# Fitting a minibinder to a bacterial DUF4180 protein

This site on a bacterial DUF4180 domain-containing protein poses a mixed chemical problem: an exposed tryptophan and tyrosine lie among acidic, basic and neutral polar side chains. A binder has to cover the rings while accommodating their water-loving neighbours.

Target sequence: MLEITHGVPVFHCAPQGPPLGSERDAADIIGEAWSQQARVIAIPVSRLAEGFFRLETRMAGEFTQKFVNYRVPLAFLGDISEHVQRSSALASYVRETNRGNQIWYLADRAELDRRLGAAS

Starting minibinder, 94 residues: NEPSLRMEDPRGRDVEITGLQLREARPGVIAIELIVQVEGERPARYLFVYDIATESGTLTQLSEGRALSPSVREELIDLSARIAKALYREIKAQ

Backbone model:
């Protein structure tokens, strides 16, 4: 679903659907978002495959690499505090990643709205 | 403010891809017109035509200029096919 936020077209993946975690999933989403002229992609954390936030699976890195390579801004939306509390490595990864402008792990749409508004 | 995607060619140069037109040219056939800008070269126009039934696509260079590297061409074909299939699903959902 495409929504305009501070003049930015954002493609929101549906909260229900097959689990996401592979490079192929990332490529499919990028293709769909581009067909709708999106500039930013938002993925609810409920769509992510089991193990996505366990760094040893390498799922997060492999999935997000496609967005980094194509320079397509990506936001994951949802509460991941339970995962972050269990892993200091994940906490550090999320913190450092959020300092950039390519991949964001945000609590909700309101936080995305604020980030896109500040960048405008 | 046209959407664009970027990738890197084998020499490390930026390749920017911008979609000009995306449409169903005829039933089951999607046409995508693209501008491809390799860093340091003139922009080049391309036409990608994808047949949904046969799952085949062709990428044709419309303007004069240097051919894309094989790896960039292959990736562009793959990406364009994904875009074409997504557009077709969108059209049929309406």
């Amino acid at each position: 679903m495409l929504e305009i936020t501070h003049g930015v077209p954002v493609f929101h993946c549906a909260p229900q659907g097959p689990p996401l975690g592979s490079e192929r999933d990332a490529a499919d989403i990028i293709g769909e978002a581009w067909s709708q002229q999106a500039r930013v992609i938002a993925i609810p954390v409920s769509r992510l495959a089991e193990g996505f936030f366990r760094l040893e699976t390498r799922m997060a890195g492999e999935f997000t690499q496609k967005f980094v390579n194509y320079r397509v801004p990506l936001a994951f939306l949802g509460d991941i505090s339970e995962h972050v509390q269990r892993s200091s490595a994940l906490a550090s990864y999320v913190r450092e990643t959020n300092r950039g402008n390519q991949i964001w792990y945000l609590a909700d749409r309101a936080e995305l709205d604020r980030r896109l508004g500040a960048a405008s | 403010n046209e959407p664009s995607l970027r990738m890197e060619d084998p020499r490390g140069r930026d390749v920017e891809i911008t979609g000009l037109q995306l449409r169903e040219a005829r039933p089951g056939v999607i046409a995508i017109e693209l501008i491809v800008q390799v860093e340091g070269e003139r922009p080049a126009r391309y036409l990608f035509v994808y047949d949904i039934a046969t799952e085949s696509g062709t990428l044709t260079q419309l303007s004069e200029g240097r051919a894309l590297s094989p790896s960039v061409r292959e990736e562009l074909i793959d990406l364009s096919a994904r875009i074409a299939k997504a557009l077709y699903r969108e059209i049929k959902a309406q």

All structures and binding outcomes here are computed predictions, not measurements. Each trial swaps residues in the template, the best binder so far, and is compared with it.

## Trial 1. What does L79I do in the binder's helix?

Result: The modelled interface improves, and the swap is kept. Leu79 rests against target Trp34, whereas Ile79 meets target Tyr70. Branching nearer the backbone may suit this space between the rings.

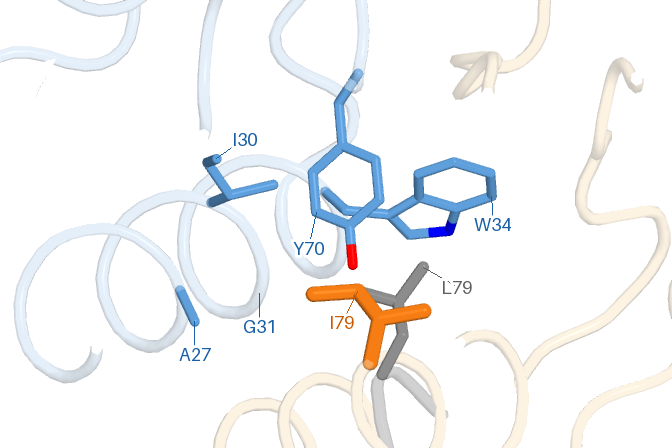
L79I near target Trp34 and Tyr70, with the old side chain gray, the new one orange and target residues blue. Dashes in these pictures mark polar contacts in a single prediction; the discussion ignores those that don't recur across predictions.

## Trial 2. What follows from reversing a helix charge with E90R?

Result: Predicted binding strengthens greatly, giving a new template. Glu90 hydrogen-bonds to target Ser35 and Gln36. Arg90 lies against both and bonds to the serine's side chain and backbone, suggesting that a long hydrogen-bond donor fits here.

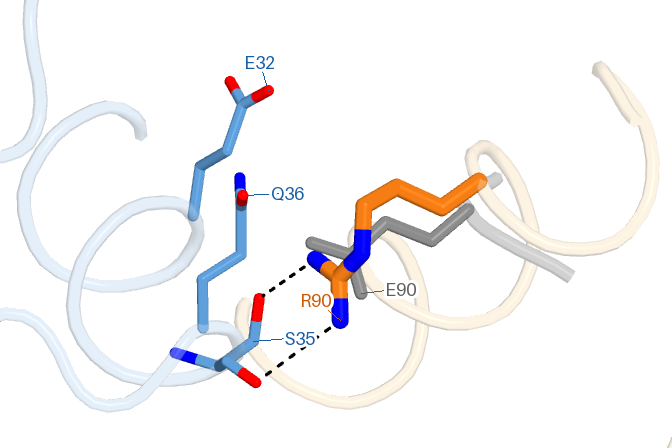
E90R beside target Glu32, Ser35 and Gln36.

## Trial 3. How does L5F + D14E + L20Q fare?

Result: This variant is expected to be a weaker binder. On the first strand, Phe5 keeps target Trp34 but loses leucine's contacts with target Ile30 and Tyr70. Loop residue Gln20 leaves the tryptophan, while Glu14 preserves the salt bridge to target Arg71. Reduced hydrophobic coverage is a plausible cause, though no swap is isolated.

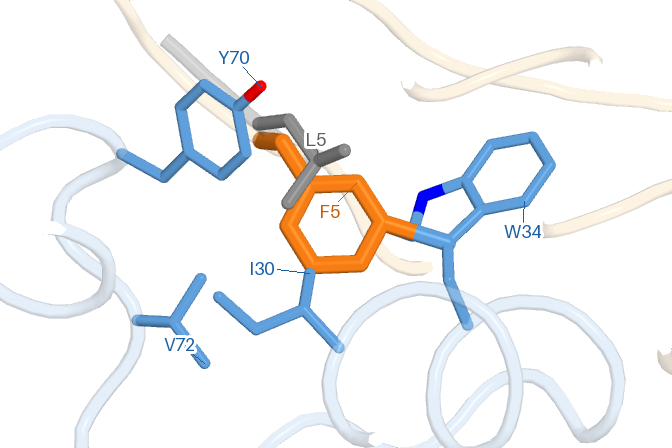
L5F among target Ile30, Trp34, Tyr70 and Val72.

## Trial 4. Does K85R matter?

Result: Predicted binding is essentially unchanged, and the template stays. Neither lysine nor arginine at this helix position makes a lasting contact with the target.

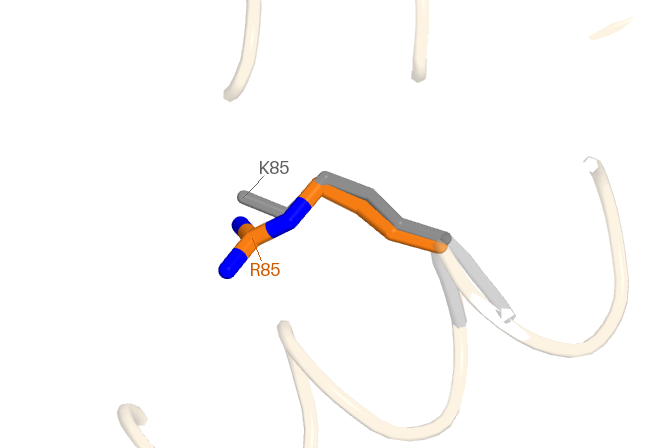
K85R, with no target residue near enough to draw.

## Trial 5. What happens with R82A in the helix?

Result: The modelled interface deteriorates sharply. Arg82 lies against target Ala27 and forms a salt bridge with target Asp28, while alanine hardly reaches either. These contacts apparently outweigh any repulsion from nearby target Arg24.

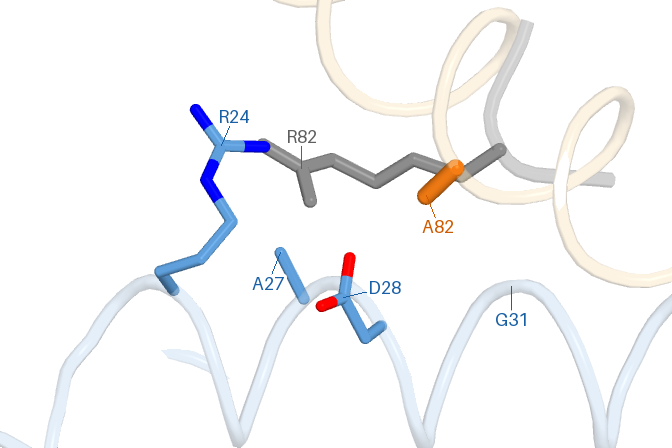
R82A facing target Arg24, Ala27 and Asp28.

## Trial 6. What comes of R6V + A86L + R90T?

Result: The combination is expected to reduce affinity greatly. Val6 keeps the backbone hydrogen bond to target Tyr70, and Leu86, like alanine, touches target Glu32. Thr90, however, loses target Ser35 and Gln36. That loss is a likely contributor, but the three effects cannot be separated.

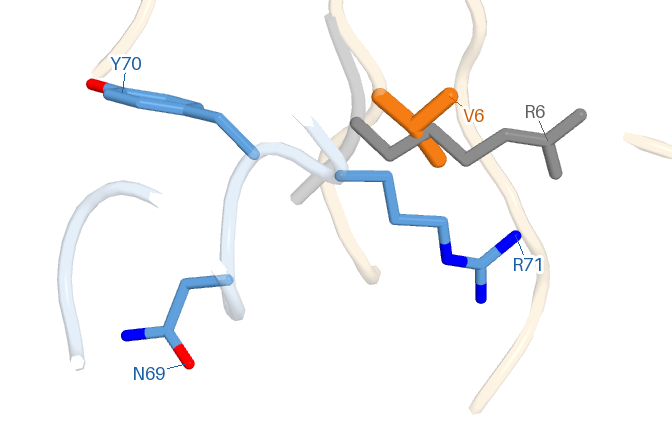
R6V beside target Asn69, Tyr70 and Arg71.

## Trial 7. How does R6W + T18S + K85R compare?

Result: It is expected to be a much stronger binder, and all three swaps enter the template. On the first strand, Trp6 keeps the backbone bond to target Tyr70 and lies against target Arg71, replacing a like charge with a ring suited to a cation. Ser18 and Arg85, at positions previously out of contact, only graze target Trp34 and Asp28, respectively. K85R alone is neutral, so Trp6 seems the likeliest contributor, although Ser18 may share the credit.

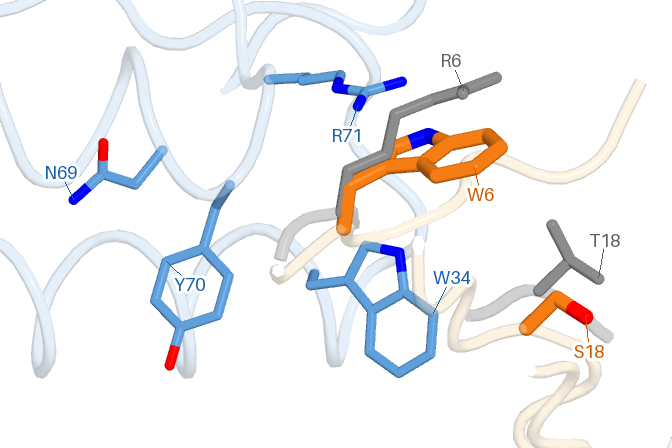
R6W and T18S with target Trp34, Tyr70 and Arg71.

## Trial 8. What does W6I change?

Result: The swap is predicted to weaken binding, so Trp6 stays. Isoleucine retains both the backbone bond to target Tyr70 and the contact with target Arg71. This suggests that a broad aromatic face offers something beyond removing a positive charge. Elsewhere, binder Ile79 loses target Tyr70.

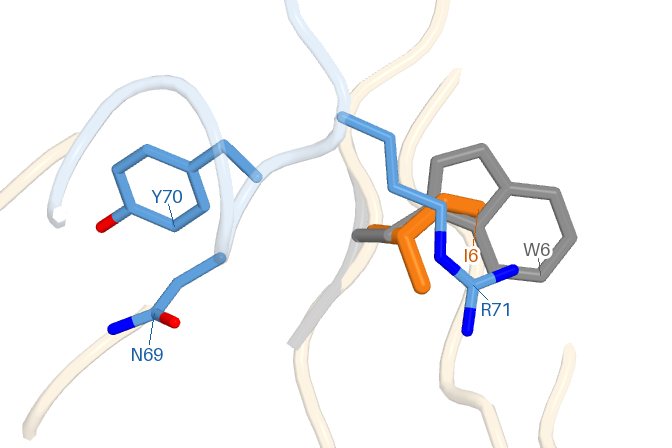
W6I next to target Asn69, Tyr70 and Arg71.

## Trial 9. How does the interface respond to A86G?

Result: The modelled interface holds about level, and Ala86 remains. Glycine gives up most of this helix position's contact with target Glu32, but binder Arg89 gains a salt bridge to that residue, perhaps compensating.

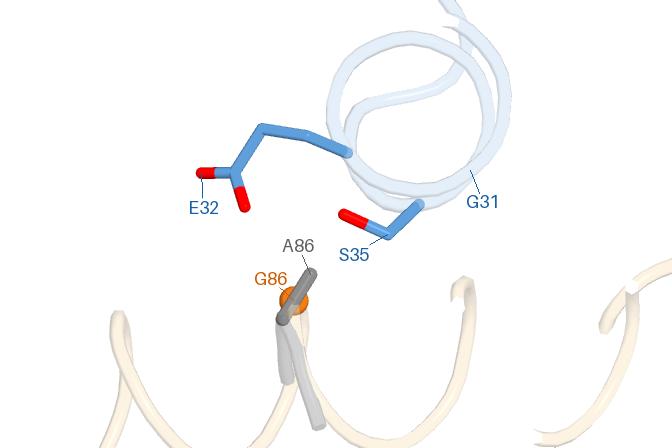
A86G near target Gly31, Glu32 and Ser35.

## Trial 10. What does D14S do on the second strand?

Result: Expected affinity stays about the same, and the swap is not adopted. A hydrogen bond from serine replaces aspartate's salt bridge to target Arg71 and appears to serve as well.

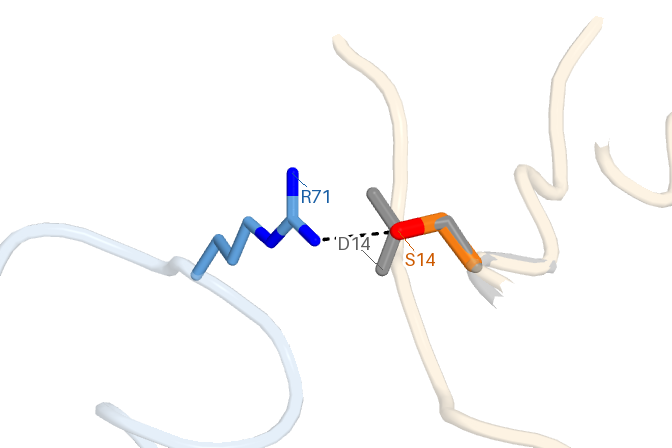
D14S beside target Arg71.

## Trial 11. What is the effect of E75Q in the helix?

Result: Predicted binding hardly moves, leaving the template as it is. Glutamine loses glutamate's salt bridge to target Lys66 and hydrogen bond to target Tyr70, merely brushing the latter. The contacts do not explain this tolerance.

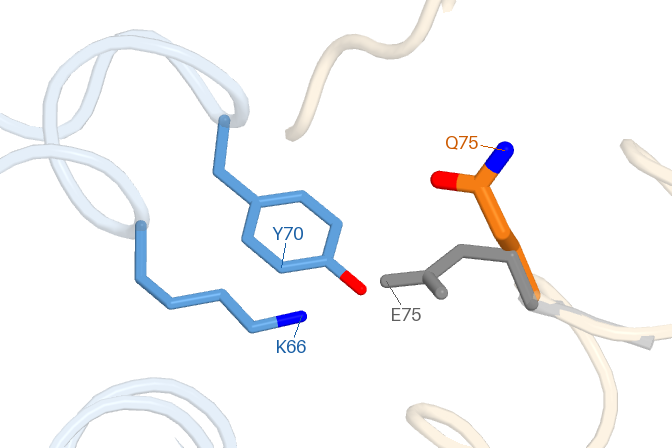
E75Q with target Lys66 and Tyr70.

## Trial 12. How does I83E fare in the helix?

Result: It is predicted to weaken binding severely. Like isoleucine, Glu83 sits against target Gly31, Trp34 and Ser35, and it even adds a hydrogen bond to the serine's backbone. Stripping water from a carboxylate in this snug spot probably costs more than that bond repays.

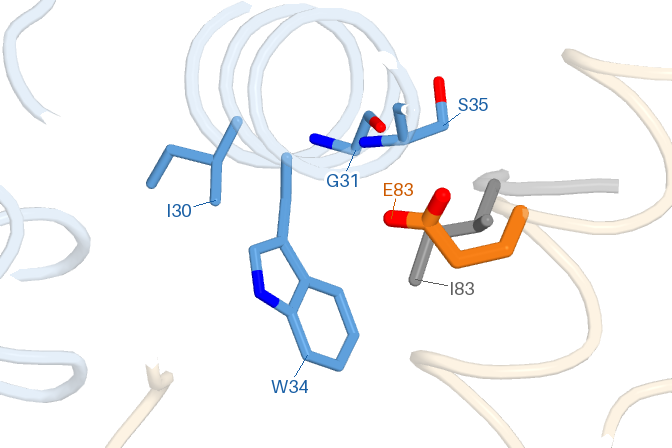
I83E against target Gly31, Trp34 and Ser35.

## Trial 13. What follows from P3L + W6R + R11D?

Result: This variant is expected to be a far weaker binder. In the binder's opening loop, Leu3 loses proline's packing and backbone hydrogen bond with target Trp34. Arg6 restores the like charge beside target Arg71, while loop position 11 stays out of contact. Either of the first two swaps could contribute.

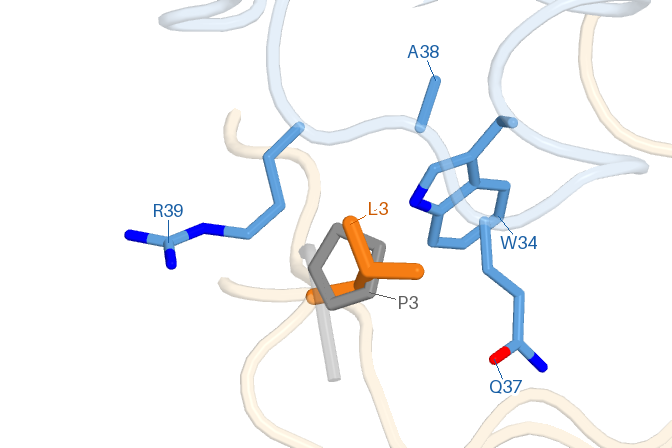
P3L near target Trp34, Gln37, Ala38 and Arg39.

## Trial 14. What does P3Y do on its own?

Result: The modelled interface deteriorates. Tyr3 keeps the backbone bond to target Trp34 but trades packing against target Trp34 and Ala38 for target Pro9 and Arg39. Proline's compact, rigid ring may seat the loop better against the tryptophan.

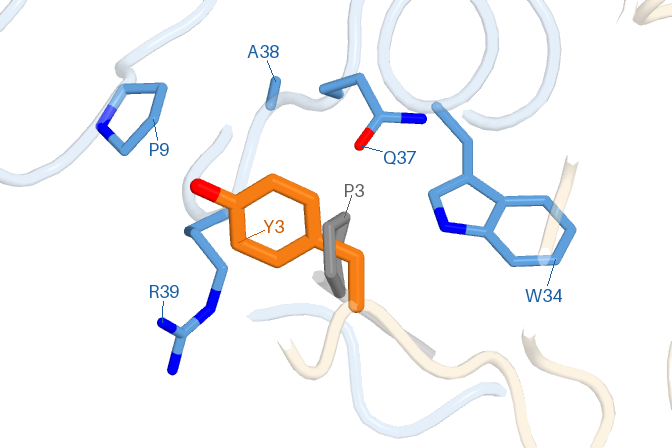
P3Y among target Pro9, Trp34, Gln37, Ala38 and Arg39.

## Trial 15. Where does P3L + D14E + L20P lead?

Result: These swaps are expected to reduce affinity. Leu3 again loses target Trp34, Pro20 keeps that tryptophan but loses target Ser35, and Glu14 still pairs with target Arg71. The two loop swaps are the likelier causes, though neither is tested alone.

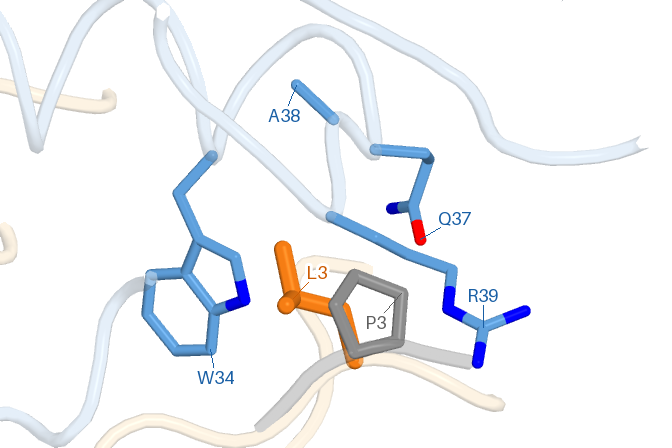
P3L beside target Trp34, Gln37, Ala38 and Arg39.

## Trial 16. What happens with P3A + E75Q + R82P?

Result: Predicted binding weakens, and the template stands. Ala3 keeps the backbone bond to target Trp34 but no longer packs against it. Gln75, neutral when tried alone, gives up target Lys66. Pro82 loses the salt bridge to target Asp28 and may strain the helix, while a new bridge from binder Glu55 to target Arg24 possibly softens the loss.

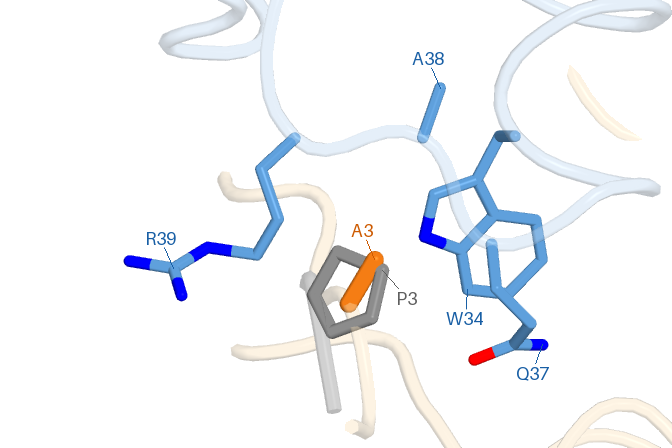
P3A near target Trp34, Gln37, Ala38 and Arg39.

## What this target wants from a binder

The best design comes from trial 7 and carries R6W + T18S + L79I + K85R + E90R. It is expected to bind much more strongly than the start, and its interface is modelled with confidence.

Final sequence: NEPSLWMEDPRGRDVEISGLQLREARPGVIAIELIVQVEGERPARYLFVYDIATESGTLTQLSEGRALSPSVREELIDISARIARALYRRIKAQ

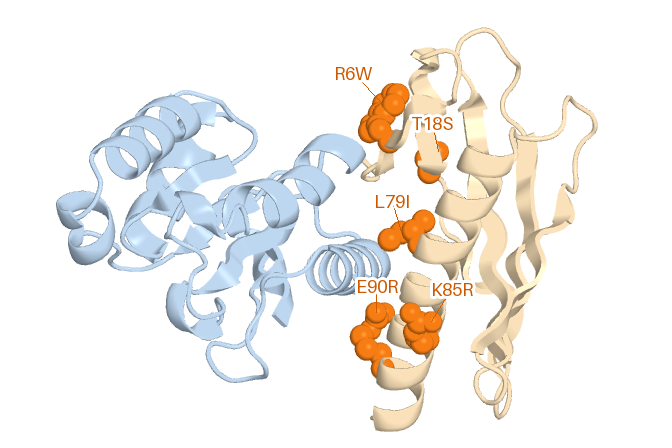
The final complex, with the target pale blue, the binder pale orange and side chains that differ from the start as orange spheres.

The predictions favor nonpolar cover for target Trp34 and Tyr70, supplied by binder Pro3, Leu5, Leu20, Ile79 and Ile83. Around that core, they favor an aromatic Trp6 against target Arg71, with its backbone bonded to target Tyr70. They also favor two arginines on the binder's helix: Arg82 pairing with target Asp28, and Arg90 hydrogen-bonding to target Ser35.

Binder positions 14, 75, 85 and 86 tolerate the single swaps tried. The predictions argue against a carboxylate at 83, a short side chain at 82, a bulky replacement for Pro3 and, less directly, a positive charge at 6.